Engineer: How does the starting design sit on this Pseudomonas peptidase?

Target: MRRIQPNQELSRKLEIIGSKLELAANDALGQAKEYQGAELIEVLKLITKLYEDVARLKVISEELKQRDCED

Starting antibody Fv: VH: QVQLVESGPALVKPTQTLTLTCSFSGFSLTDSLAYISWIRQPPGKALEWLALITFYDGEYYSSSLKTRLTISKDTSKSQVVLTMTNMDPVDTATYYCARTLIYQPLSVGSFDLWGRGTLVTVSS VL: QPVLTQPPSASGTPGQRVTISCSGSSSNIGGNFVSWYQQVPGTAPKLLIYGNSNRPSGVPDRFSGSKSATSASLAISGLQSEDEADYYCAALESSDTRAVVFGGGTKLTVL

Analyst: All structures and binding effects here are computed, not measured. The heavy chain (HC) covers a helical face around target Leu44, Thr48 and Tyr51, while the light chain (LC) reaches from Glu52 to Glu70. Numbering is sequential along each chain, and residues without HC or LC are the target's. Each mutant is compared with the template, the best design so far.

Engineer: HC Tyr56 rests against Lys45, LC Asn32 grazes Val59, and LC Arg98 salt-bridges Glu52. Would HC tyrosine 56 to glutamate, LC asparagine 32 to glutamate and LC arginine 98 to histidine tighten or loosen the grip?

Analyst: Loosen it, by prediction, with no reliable pose. Mostly neutral histidine probably cannot replace the salt bridge, though any of the three could contribute.

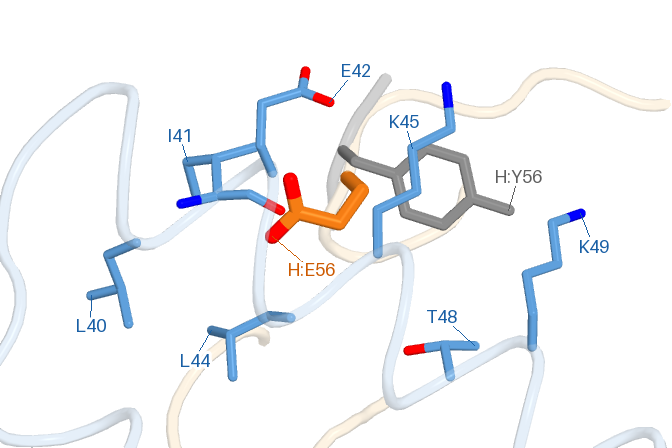
HC tyrosine 56 to glutamate, overlaid on the template's pose near Lys45, with the old side chain gray, the new orange and target residues blue. The close-ups each come from a single predicted structure, whose polar contacts are dashed; the text counts only contacts that most of the models share.

Engineer: LC Gly31 brushes Val59. Should HC tyrosine 56 to phenylalanine, LC glycine 31 to serine and LC arginine 98 to tyrosine bind worse than the template?

Analyst: Yes, predicted binding is worse, and placement is uncertain. The charge facing Glu52 is again missing, a plausible cause.

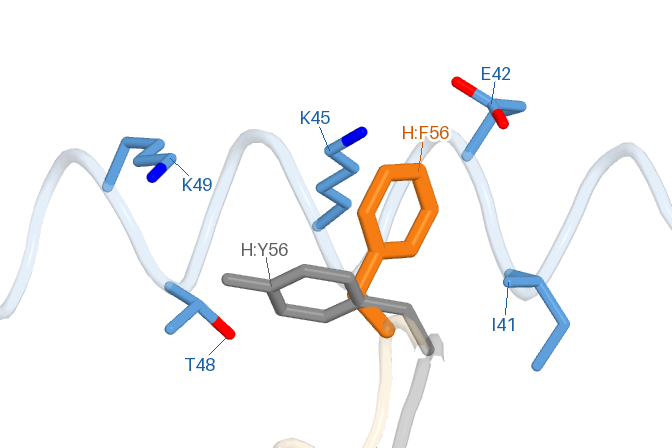
HC tyrosine 56 to phenylalanine, overlaid on the template's pose near Lys45.

Engineer: HC Tyr103 lies against Tyr51. Is binding enhanced by HC tyrosine 103 to leucine with HC tyrosine 56 to asparagine?

Analyst: No, diminished in the prediction. No dependable pose shows which mutation matters.

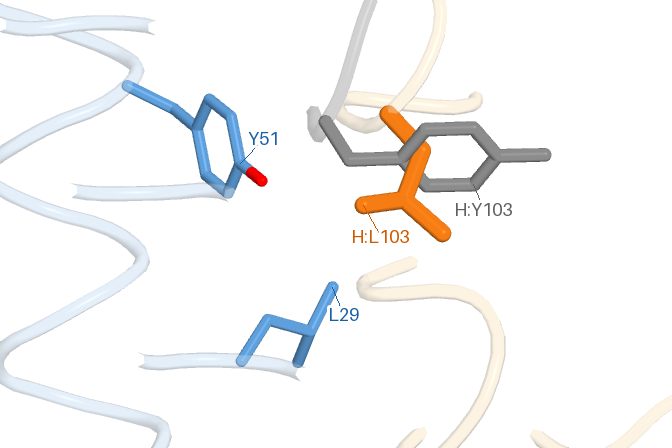
HC tyrosine 103 to leucine, overlaid on the template's pose near Leu29 and Tyr51.

Engineer: How would LC arginine 98 to phenylalanine alone change the interaction?

Analyst: It is expected to weaken it, leaving the pose unresolved. A neutral ring cannot salt-bridge Glu52, which supports a role for the charge.

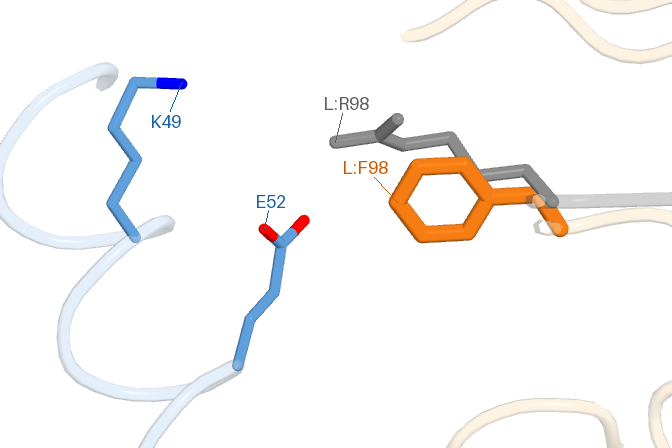
LC arginine 98 to phenylalanine, near Lys49 and Glu52.

Engineer: What follows from LC asparagine 32 to glutamine, at the light contact with Val59?

Analyst: Decline, as modelled. No convincing pose emerges, and so marginal a contact doesn't explain it.

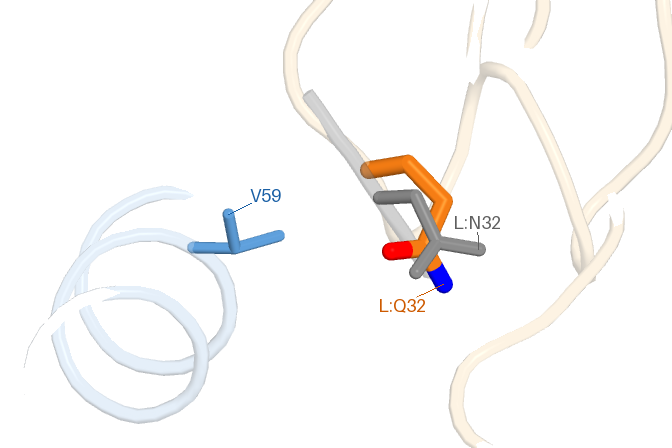
LC asparagine 32 to glutamine, near Val59.

Engineer: LC Phe33 covers Ala55, Lys58 and Val59. Would LC phenylalanine 33 to leucine, LC glycine 31 to alanine and HC tyrosine 56 to arginine tighten or loosen the grip?

Analyst: Loosen it, computationally, without a settled pose. Leucine may cover less of that patch, and arginine may repel Lys45.

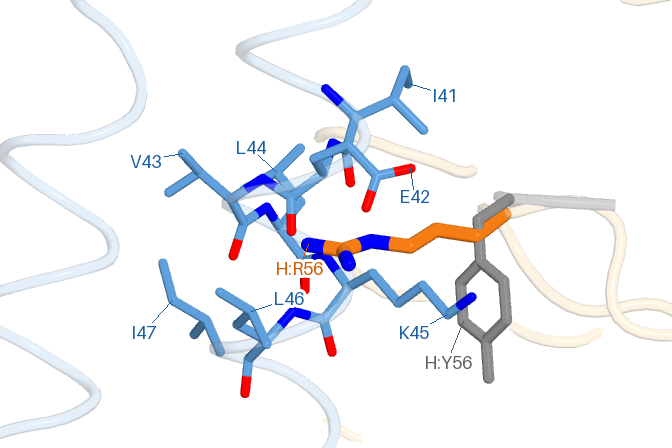
HC tyrosine 56 to arginine, overlaid on the template's pose near Ile41 and Lys45.

Engineer: LC Gly30 skims Glu63. Should LC glycine 30 to serine with HC tyrosine 103 to proline, beside Tyr51, bind worse?

Analyst: No, it is predicted to bind far better and becomes the template. The proline keeps the Tyr51 contact, and the serine still only skims Glu63. However, Glu63 gains a backbone hydrogen bond from LC Gly31, plus packing and a salt bridge from LC Lys67. Either mutation might steady its loop.

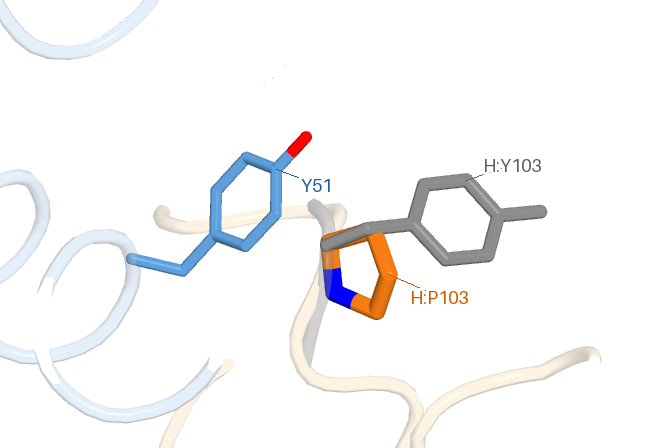
HC tyrosine 103 to proline, near Tyr51.

Engineer: Is binding enhanced by LC glycine 31 to leucine, at that hydrogen bond, with HC tyrosine 56 to leucine, beside Lys45?

Analyst: No, greatly diminished in the model. HC Leu56 touches Ile41 and Lys45, but LC Leu31 loses the hydrogen bond and merely grazes Val59. HC Tyr35 and HC Ile102 stop packing against Thr48, as does LC Lys67 against Glu63. The LC loop may need glycine's flexibility.

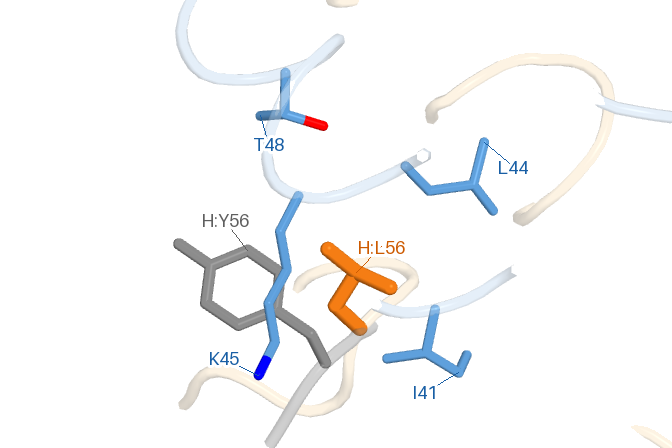
HC tyrosine 56 to leucine, near Ile41 and Lys45.

Engineer: HC Val108 contacts Ala55. How would HC valine 108 to proline, with the reversions HC proline 103 to tyrosine and LC serine 30 to glycine, change the interaction?

Analyst: It is predicted to weaken it sharply, with no trustworthy pose. Undoing the earlier gain could suffice, so the new proline's effect is unclear.

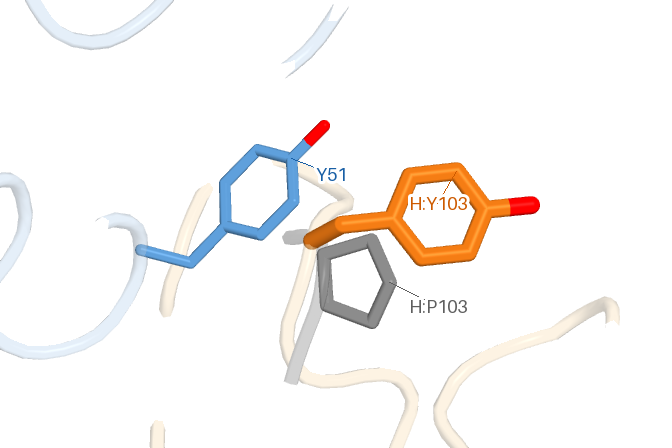
HC proline 103 to tyrosine, near Tyr51.

Engineer: HC Leu33 nestles among Leu29, Leu44 and Tyr51, and HC Ile102 meets Thr48 and Tyr51. What follows from HC leucine 33 to isoleucine, HC isoleucine 102 to threonine and HC tyrosine 56 to aspartate?

Analyst: Decline, a steep one as computed, with placement uncertain. Altered branching and added polarity may spoil the hydrophobic fit.

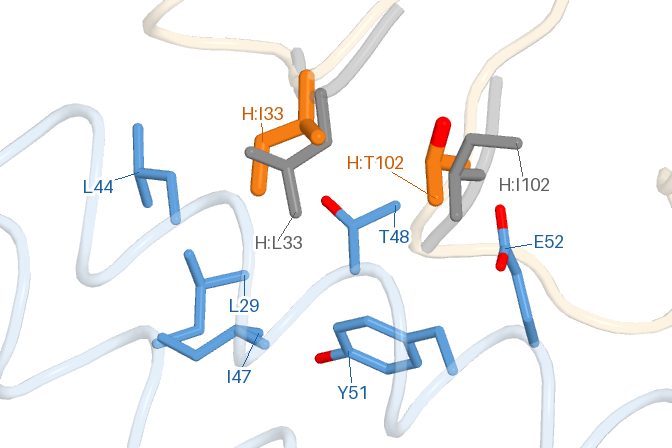
HC leucine 33 to isoleucine and HC isoleucine 102 to threonine, near Leu29, Leu44, Thr48 and Tyr51.

Engineer: Would HC proline 103 to lysine, against Tyr51, tighten or loosen the grip?

Analyst: Tighten it, by prediction, making this the template. The lysine contacts Leu29 instead, probably through its long hydrocarbon stem. Proline's rigidity is apparently not required.

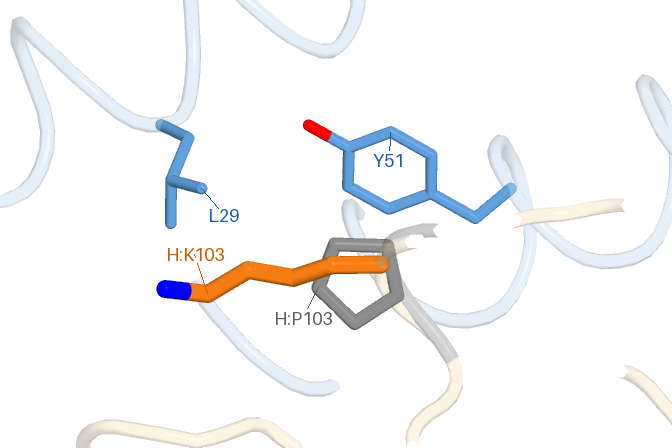
HC proline 103 to lysine, near Leu29 and Tyr51.

Engineer: LC Ser95 now just brushes Arg56. Should LC serine 95 to glutamate, LC phenylalanine 33 to leucine and LC arginine 98 to leucine bind worse?

Analyst: Yes, far worse in the prediction, with no credible pose. Losing the ring over Val59 and the bridge to Glu52 may outweigh any attraction to Arg56.

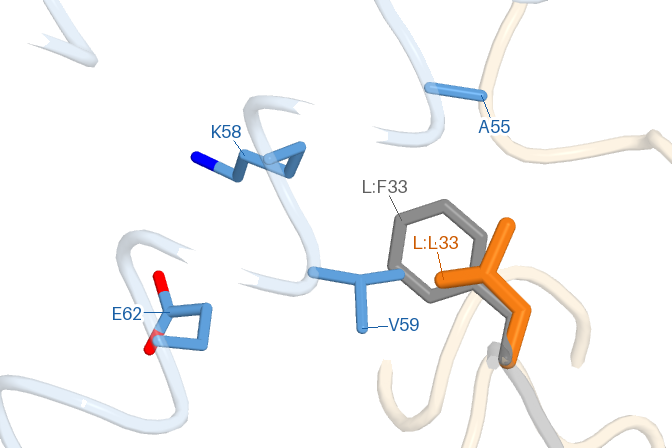
LC phenylalanine 33 to leucine, near Ala55, Lys58 and Val59.

Engineer: LC Leu92 has no steady target contact. Is binding enhanced by LC leucine 92 to arginine?

Analyst: No, essentially unaltered as modelled, so the template stays. The arginine salt-bridges Glu52, while HC Lys103 trades Leu29 for Tyr51. The cost of shedding water may offset the new bridge.

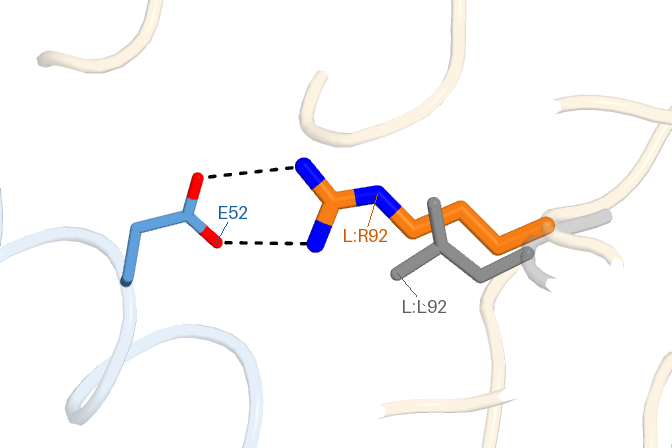
LC leucine 92 to arginine, near Glu52.

Engineer: HC Phe55 sits on Leu44 and Thr48. How would HC phenylalanine 55 to tryptophan, HC tyrosine 56 to glutamate and LC leucine 92 to arginine change the interaction?

Analyst: It is expected to strengthen it, and all three enter the template. The tryptophan spans Ile41, Leu44 and Lys45 and hydrogen-bonds Thr48. The glutamate lies against Lys45 without a salt bridge, and the arginine pairs with Glu52. HC Lys103 adds Tyr51 and HC Leu106 gains Lys58, while HC Tyr35 stops packing against Thr48. Since the arginine alone changes little, the HC pair probably matters, perhaps through tryptophan's larger ring and hydrogen-bond donor.

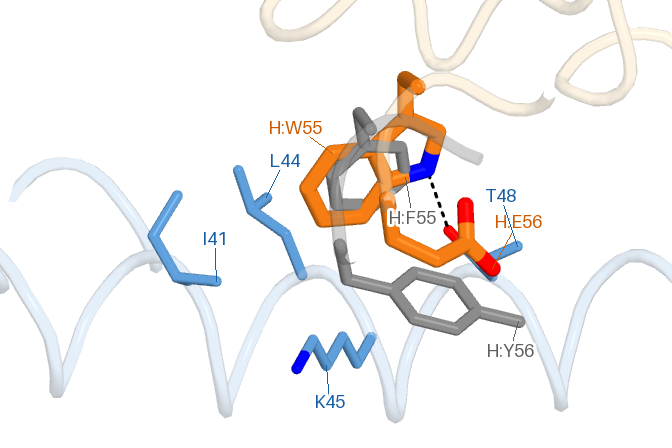
HC phenylalanine 55 to tryptophan and HC tyrosine 56 to glutamate, near Ile41, Leu44, Lys45 and Thr48.

Engineer: HC Tyr35 hydrogen-bonds Glu52. What follows from HC tyrosine 35 to glycine?

Analyst: Decline, and a large predicted one, without a reliable pose. Glycine removes that bond and probably leaves a cavity.

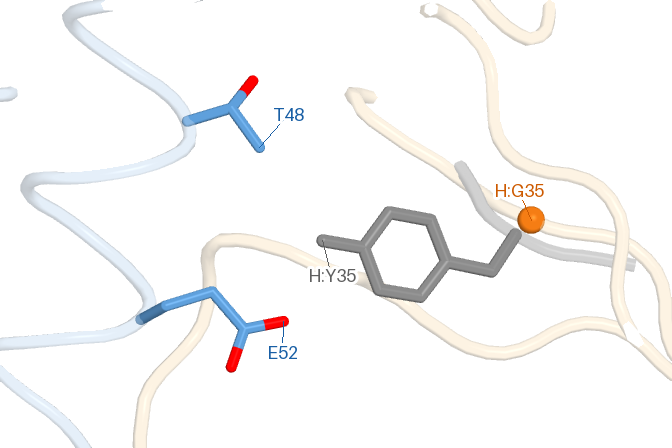
HC tyrosine 35 to glycine, overlaid on the template's pose near Thr48 and Glu52.

Engineer: Which design is best overall?

Analyst: The one with HC Trp55, HC Glu56, HC Lys103, LC Ser30 and LC Arg92. It is predicted to bind far better than the start, with moderate confidence in its interface.

Final design: VH: QVQLVESGPALVKPTQTLTLTCSFSGFSLTDSLAYISWIRQPPGKALEWLALITWEDGEYYSSSLKTRLTISKDTSKSQVVLTMTNMDPVDTATYYCARTLIKQPLSVGSFDLWGRGTLVTVSS VL: QPVLTQPPSASGTPGQRVTISCSGSSSNISGNFVSWYQQVPGTAPKLLIYGNSNRPSGVPDRFSGSKSATSASLAISGLQSEDEADYYCAARESSDTRAVVFGGGTKLTVL

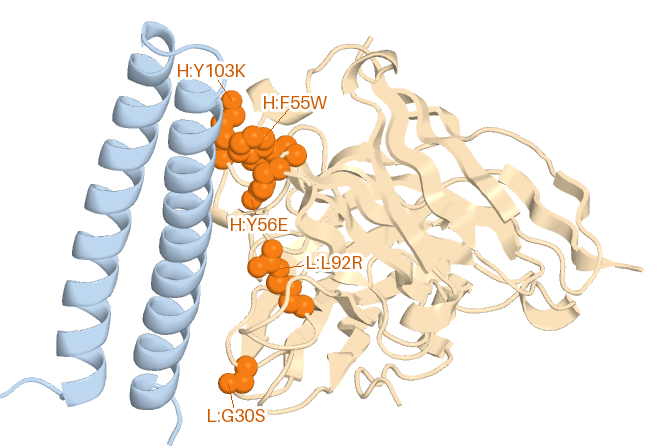
The final complex, with the target pale blue, the binder pale orange and side chains differing from the start as orange spheres.

Engineer: What does this target want from a binder?

Analyst: The predictions favor hydrophobic cover for Leu29, Ile41, Leu44 and Tyr51, supplied by HC Leu33, HC Trp55, HC Ile102 and the stem of HC Lys103. Around Ala55, Lys58 and Val59, they favor keeping the ring of LC Phe33 and the nonpolar HC Pro105, HC Leu106 and HC Val108. Glu52 suits a hydrogen-bond donor and a positive charge, HC Tyr35 and LC Arg98, while a second arginine adds little alone. Glu63 pairs with LC Lys67 and the backbone of LC Gly31.

The clearest things to avoid are stripping HC Tyr35, swapping LC Arg98 for a neutral residue, and lengthening LC Asn32 to glutamine. Replacing LC Gly31 or LC Phe33 also looks unfavorable, though that evidence comes only from combined mutations.